Engineer: The target is the TraK protein from Candidatus Regiella insecticola: MPESYAQADLTQSHASAPTGLTMTAEQAWVGDALRVIRYQVRNPNAYSVRVTEPDFWQPGIRAVMFTQPVKHLLPGATLSLYITTGRE

The starting nanobody, numbered sequentially along its chain, is: QVQLQESGGGLVQAGGSLRLSCAASGNTSSIDEMGWYRQAPGKEREFVAGIVEDDTSYADSVKGRFTISRDNAKNTVYLQMNSLKPEDTAVYYCAAVPSSRRKLYWGQGTQVTVSS

This is the structural model for those sequences.
Amino acid sequence: MPESYAQADLTQSHASAPTGLTMTAEQAWVGDALRVIRYQVRNPNAYSVRVTEPDFWQPGIRAVMFTQPVKHLLPGATLSLYITTGRE
Amino acid sequence: QVQLQESGGGLVQAGGSLRLSCAASGNTSSIDEMGWYRQAPGKEREFVAGIVEDDTSYADSVKGRFTISRDNAKNTVYLQMNSLKPEDTAVYYCAAVPSSRRKLYWGQGTQVTVSS
């Protein structure tokens, strides 16, 4: 059995922002019951996008947590966030 | 019909500090989003810091070294740049997003050069 954690492939990480933001996985943690992935989100548009943690929710996600209390992504702005899912 | 005027650029030694200013004039009543961007030679313009109301955000590469602030009475934003590195060398642009528009207004840019 390989180790219980691995650098995550992004296949589970198609948690898309509703307005075409880009997401890149940075690091993953895997425990007995949970998987946590840190993403960098970037606004690639030429206009500002408002964001909230619920915007990133999908069935199967248990938590979304921003690393800064940001509500607005200016063009080109980035934000790191954590998404927690179950192992199943 | 918003004009942005940047100032404060220049040459500074690595480890030094510099403060940029950006004053907005014209029809500023609809401006509540402002930010700083930079473009190094041969690179794309990148986000540095932004302020929307009281909400500030920073690129990871400058967090902890740069501070954005605003003087609400004067429609002016500042970028305090500390612990400067040669890789901070770029033209720094101020930008503003009016509430009724989707596109940013841009300043003309101010050169910041950090020598080692």
């Amino acid at each position: 059995m390989p180790e219980s954690y691995a650098q995550a492939d992004l296949t589970q990480s198609h948690a898309s922002a509703p307005t075409g933001l880009t997401m890149t996985a940075e690091q993953a943690w895997v425990g007995d019951a949970l998987r946590v992935i840190r993403y960098q989100v970037r606004n690639p548009n030429a206009y500002s996008v408002r964001v909230t943690e619920p915007d990133f929710w999908q069935p199967g996600i248990r938590a979304v947590m921003f690393t800064q209390p940001v509500k607005h992504l200016l063009p080109g702005a980035t934000l790191s966030l954590y998404i927690t899912t179950g192992r199943e | 019909q918003v004009q942005l005027q940047e100032s404060g650029g220049g040459l500074v030694q690595a480890g030094g500090s510099l403060r940029l200013s950006c004053a907005a004039s014209g029809n500023t009543s609809s401006i509540d989003e402002m930010g700083w961007y930079r473009q190094a030679p041969g690179k794309e313009r990148e986000f540095v810091a932004g302020i929307v109301e009281d909400d500030t955000s920073y690129a990871d590469s400058v967090k902890g070294r740069f501070t954005i602030s605003r003087d609400n009475a004067k429609n002016t934003v500042y970028l305090q740049m500390n612990s400067l590195k040669p890789e901070d060398t770029a033209v720094y642009y101020c930008a503003a997003v009016p509430s009724s528009r989707r596109k940013l207004y841009w300043g003309q840019g101010t050169q910041v050069t950090v020598s080692s």

Analyst: Every structure and every verdict on binding here comes from computation rather than experiment.

Engineer: The first variant is G35R/D55E. The binder's G35, in CDR1, grazes target L74, while D55, in CDR2, lies against target V70 and hydrogen-bonds to the K71 backbone. What happens?

Analyst: Computed binding goes down sharply, and no reliable pose emerges. Arginine may not fit where glycine was, or glutamate may overshoot the backbone that aspartate reaches. This pair cannot separate those explanations.

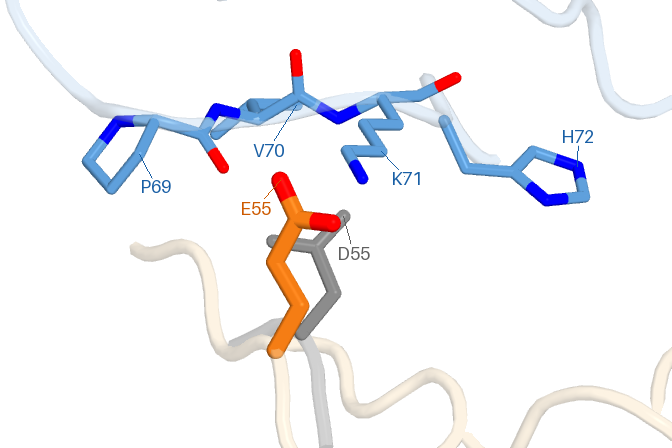
D55E, laid onto the earlier design's pose near target P69, V70, K71 and H72, with the old side chain gray, the new one orange and target residues blue. Only one of the repeated predictions is pictured each time, with dashes for its possible hydrogen bonds; the discussion ignores those that don't recur across predictions.

Engineer: Back on the starting design, what about E33D/T56I? E33 in CDR1 hydrogen-bonds to target S48, and T56 in CDR2 only brushes Q68 and V70.

Analyst: Computed binding is about level, so neither mutation is kept. D33 still reaches S48, I56 stays at the margin, and the binder's V52 picks up target L74. The shorter acid seems able to do the same job.

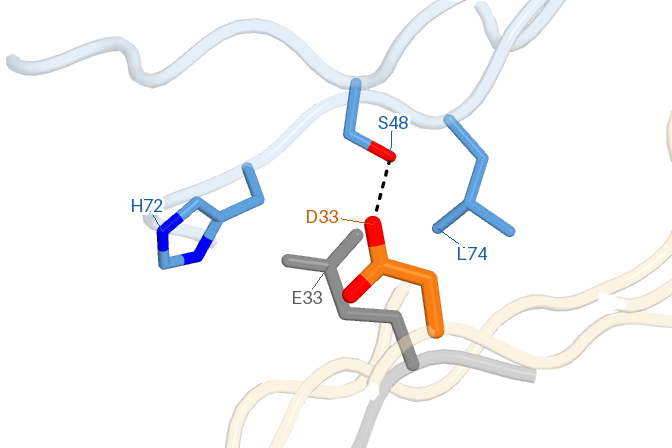
E33D with target S48, H72 and L74.

Engineer: And Y58F? That CDR2 tyrosine has only a glancing contact with target Q68.

Analyst: It scores much the same and is not adopted. F58 hydrogen-bonds to Q68 through its backbone, which needs no particular side chain. The tyrosine hydroxyl appears to contribute little.

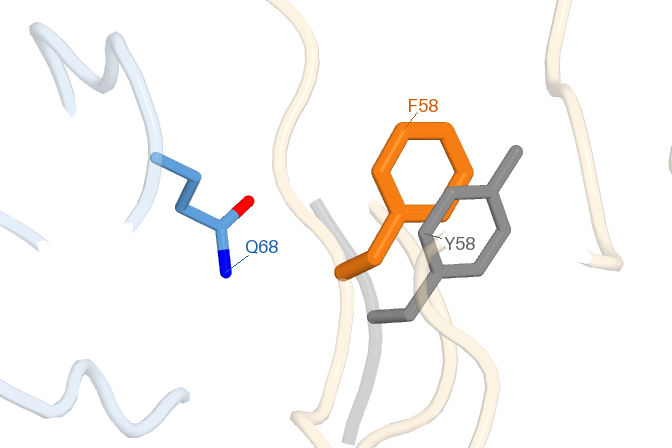
Y58F beside target Q68.

Engineer: How does G50L fare? G50, in CDR2, just skims target L74.

Analyst: It is a far poorer predicted binder, with no dependable placement on the target. Leucine might seem a natural partner for L74, but glycine's lack of a side chain may be what leaves L74 room.

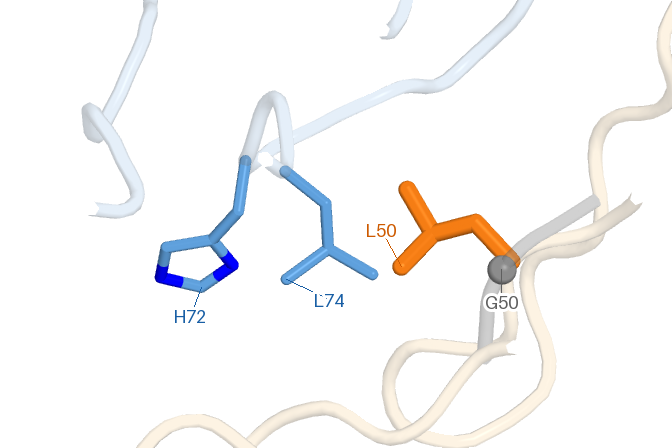
G50L with target H72 and L74.

Engineer: What does V52I do? This CDR2 valine rests against target H72.

Analyst: The prediction hardly moves, and valine stays. I52 touches both H72 and L74, but the binder's D55 loses its packing against V70, so the gain and loss may cancel.

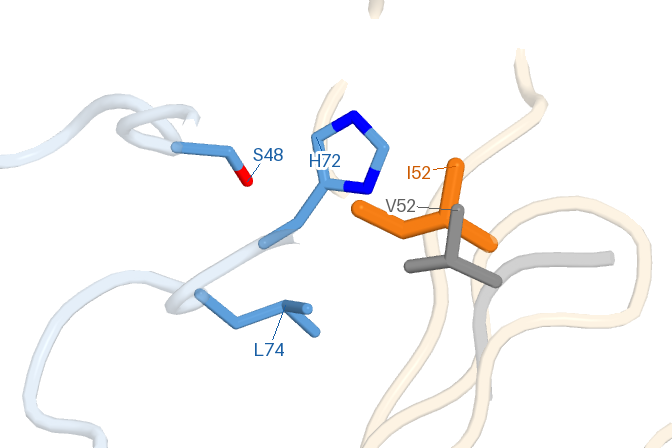
V52I with target S48, H72 and L74.

Engineer: V97I makes the same swap in CDR3, where the valine sits against target L74. What is the result?

Analyst: Computed binding goes up, and this becomes the running best. I97 packs against target P75. The extra methyl group probably fills space beside the proline ring while keeping the contact nonpolar.

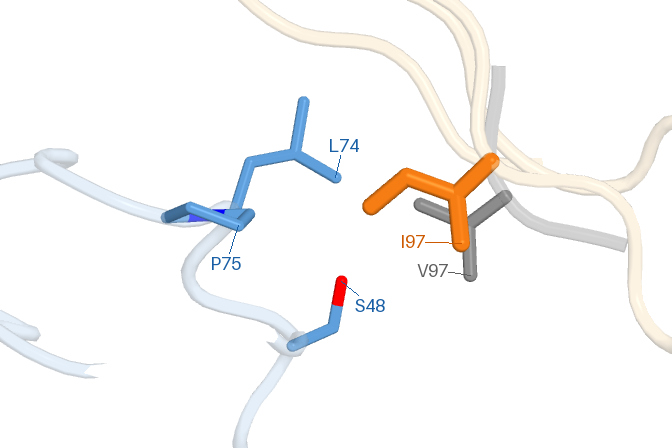
V97I with target S48, L74 and P75.

Engineer: On that background comes D55P/S57N. D55 now hydrogen-bonds to the target backbone at K71 and H72 and to the H72 side chain, and leans on K71. S57, also in CDR2, lies against V70.

Analyst: The variant is inferior by the score. P55 has no lasting target contact, and the binder's E33 and F47 come away from L74. N57 keeps V70 and adds a hydrogen bond to the T78 backbone. Losing the aspartate's bonds is a plausible cause, though either mutation could contribute.

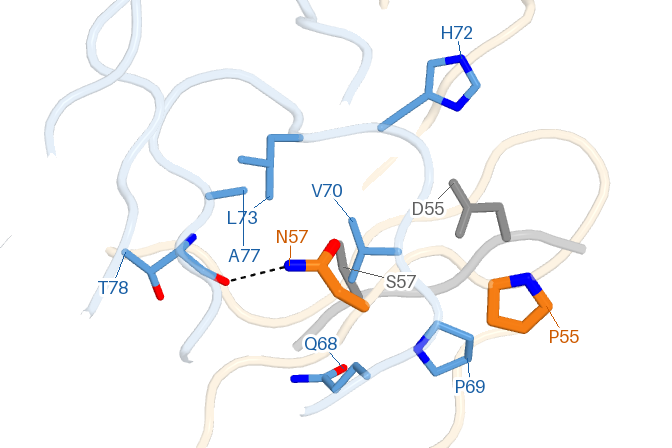
D55P/S57N with target Q68, P69, V70, H72, L73, A77 and T78.

Engineer: What about D55L alone, replacing that aspartate at target K71 and H72?

Analyst: It is predicted to bind much more weakly. L55 still packs against K71 but makes none of the hydrogen bonds. The binder's I97 gains L74, while S57 loses V70, Y58 its backbone bond to Q68, and D60 its bond to S80. Leucine is close to aspartate in size, so the carboxylate probably anchors this part of the binder.

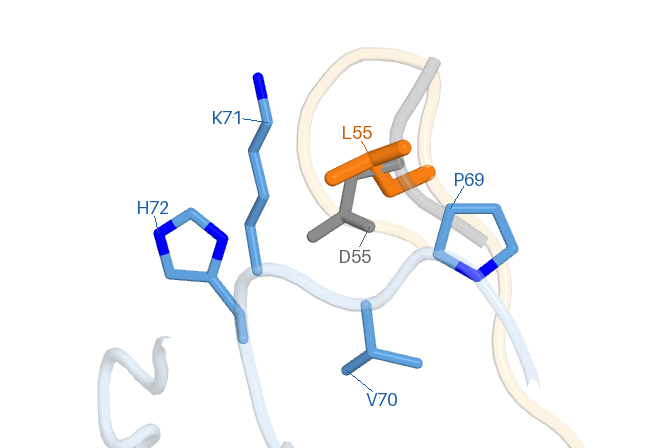
D55L with target P69, V70, K71 and H72.

Engineer: D55G/R102W changes the same aspartate along with R102, a CDR3 residue in faint contact with target A46, Y47 and S48. How does it compare?

Analyst: It underperforms badly in silico and finds no trustworthy pose. Removing the carboxylate could be enough, given D55L, so the tryptophan's own effect is unknown.

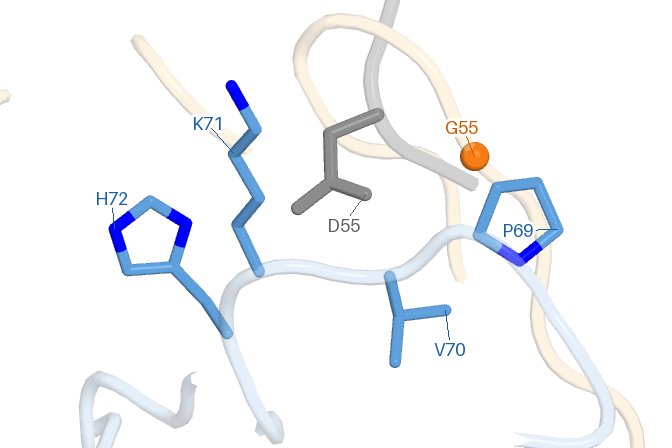
D55G with target P69, V70, K71 and H72.

Engineer: What does G35R do by itself, at the glycine that grazes target L74?

Analyst: Computed binding falls steeply against the running best, with no convincing pose. A long, charged side chain probably has no room near L74. This could also account for the G35R/D55E result, leaving glutamate at 55 unjudged.

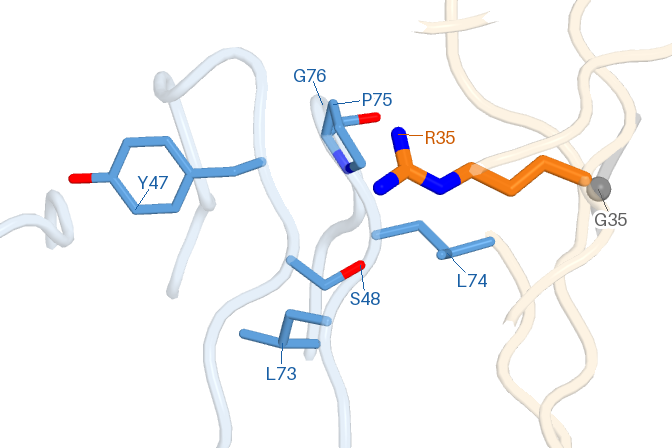
G35R, laid onto the earlier design's pose near target Y47, S48, L73, L74, P75 and G76.

Engineer: And G50N, putting a polar residue at the other glycine that skims target L74?

Analyst: This is a much poorer predicted binder, again without a credible pose. Polar asparagine and nonpolar leucine give the same result, which suggests that size is the problem at 50.

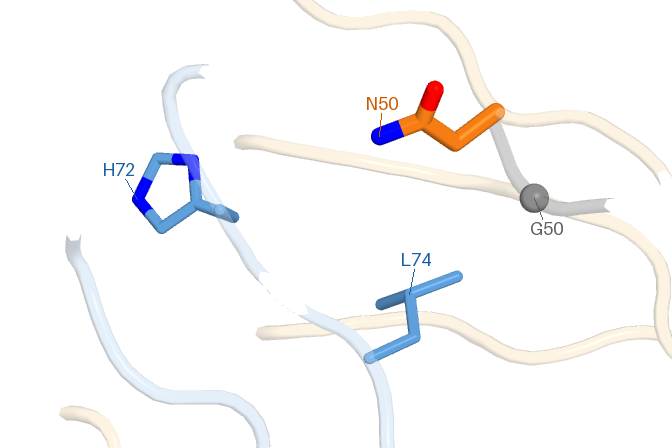
G50N with target H72 and L74.

Engineer: How about D55S/I97V? It replaces the aspartate bonded to target K71 and H72, and returns the isoleucine against P75 to valine.

Analyst: It is far inferior by the score. S55 touches K71 without the hydrogen bonds, and V97 only brushes L74 and P75. Both likely cost something: the reversal undoes an earlier gain, and serine is a short, uncharged stand-in for aspartate.

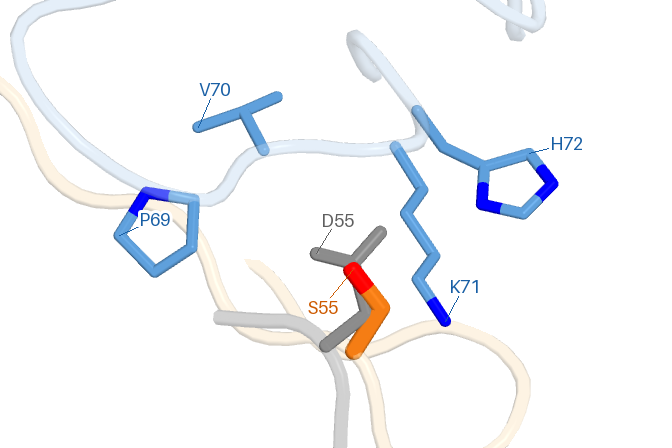
D55S with target P69, V70, K71 and H72.

Engineer: I51Y/S57L changes two CDR2 residues. I51 has little contact with target L74, and S57 lies against V70. What is predicted?

Analyst: It outperforms the running best in silico and takes its place. L57 spreads across target Q68, V70 and L73, while Y51 remains peripheral. The binder's E33 loses its packing on L74, and F47 its packing on G76. Leucine covering a largely nonpolar patch is the likelier explanation, but neither mutation appears alone.

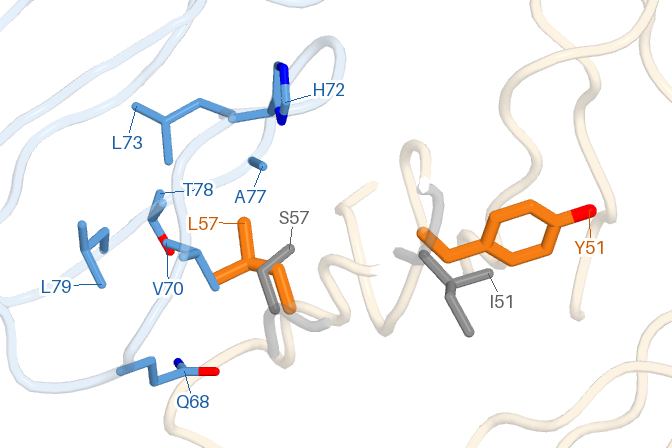
I51Y/S57L with target Q68, V70, H72, L73, A77, T78 and L79.

Engineer: With those carried forward, what about P98R? This CDR3 proline has no consistent contact with the target.

Analyst: The variant is predicted to bind more tightly and is the new running best. R98 makes no consistent contact either, but the binder's L57 and I97 gain packing on L74, and S99 on Y47. Removing proline's backbone constraint may let CDR3 settle differently, though the arginine's own contacts explain nothing.

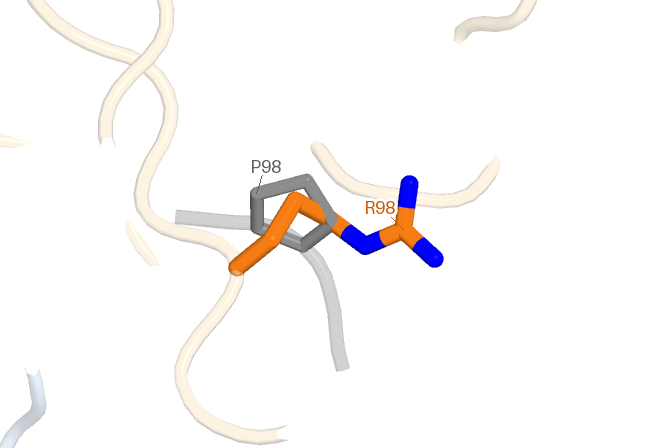
P98R, with no target residue close enough to be drawn.

Engineer: What comes of Y51V/V52Y? Y51 is only just in reach of target L74, while V52 packs against H72 and L74.

Analyst: Computed binding goes down, so the running best stands. V51 stays marginal, and Y52 keeps H72 but loses L74. The binder's E33 gains L74, while D55 loses its packing on V70 and K71 and its bond to the H72 backbone. The bulky ring at 52 may displace the aspartate, although a cost from the mutation at 51 cannot be excluded.

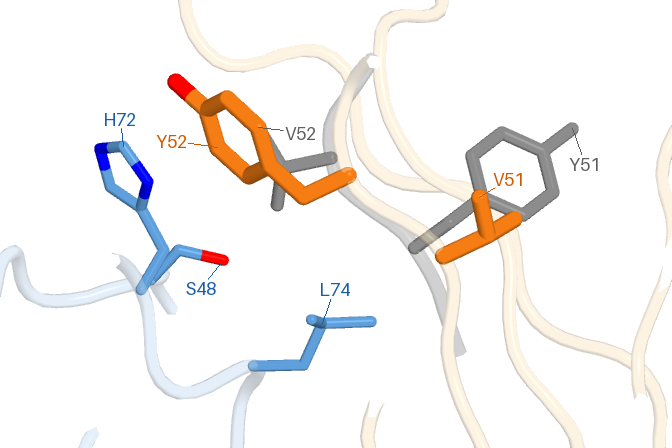
Y51V/V52Y with target S48, H72 and L74.

Engineer: And I97T/L104V? In CDR3, I97 sits against target L74 and P75, and L104 against A46 and P75.

Analyst: This one is a poorer predicted binder. T97 has no stable contact, and V104 merely brushes A46. The binder's S99 loses its hold on Y47 and the S48 backbone, R102 loses its bond to Y47, and D60 sits near the like-charged target E26. The smaller side chains probably leave P75 less covered and loosen the loop, but their shares cannot be separated.

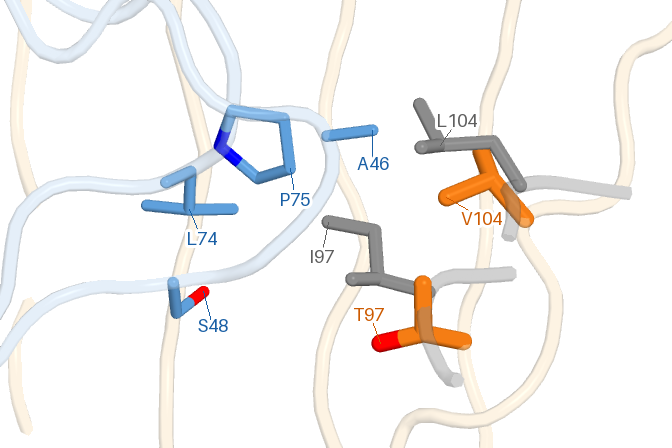
I97T/L104V with target A46, S48, L74 and P75.

Engineer: What happens with L57R, where the leucine packs against target V70, L73 and L74?

Analyst: It is predicted to bind far more weakly and is set aside. R57 hydrogen-bonds to Q68 and the P69 backbone and keeps V70 and L74, but loses L73. The binder's E53 gains a salt bridge to target R50, and K63 a bond to Q68. However, D55 loses V70, Y58 its bond to Q68, and D60 its bond to S80. A long, charged side chain on this nonpolar patch seems to disrupt more than the new polar contacts repay.

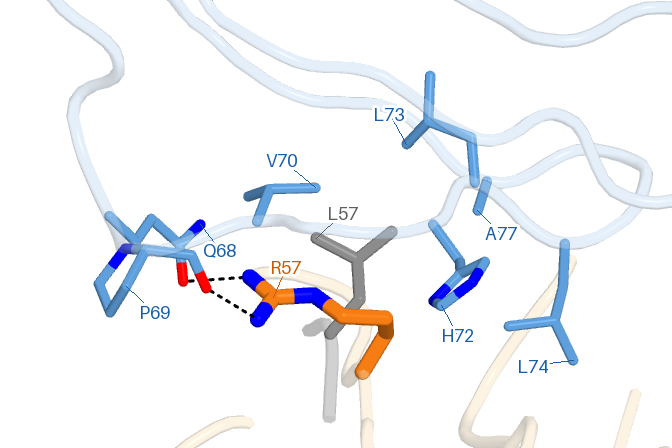
L57R with target Q68, P69, V70, H72, L73, L74 and A77.

Engineer: Which design comes out best overall?

Analyst: The one carrying I51Y/S57L/V97I/P98R. It is a far better predicted binder than the start, with a confidently modelled interface. Its sequence is: QVQLQESGGGLVQAGGSLRLSCAASGNTSSIDEMGWYRQAPGKEREFVAGYVEDDTLYADSVKGRFTISRDNAKNTVYLQMNSLKPEDTAVYYCAAIRSSRRKLYWGQGTQVTVSS

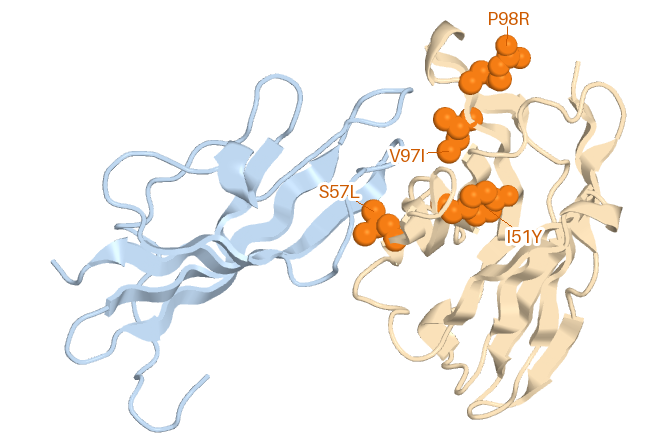
The whole final complex, with the target pale blue, the binder pale orange and the side chains that differ from the start as orange spheres.

Engineer: So what does this target want from a binder?

Analyst: The predictions favor nonpolar cover over the target's V70, L73, L74 and P75, with hydrogen bonds around it. On the binder, that means leucine at 57, isoleucine at 97, valine or isoleucine at 52, and leucine retained at 104. Framework Y37 and F47 also lie against P75 and L74 respectively, though neither is varied.

The main polar anchor appears to be binder D55, whose carboxylate meets target K71 and H72. Either acid at 33 reaches target S48, while binder S99 and R102 engage Y47, Y58 and K63 engage Q68, and D60 engages S80. Arginine is favored over proline at 98, apparently indirectly, and tyrosine at 51 is supported only alongside L57.

The predictions argue against bulky replacements for the glycines at 35 and 50, removing the carboxylate at 55, and arginine at 57. Less certainly, they disfavor a large ring at 52 and shrinking 97 and 104 together.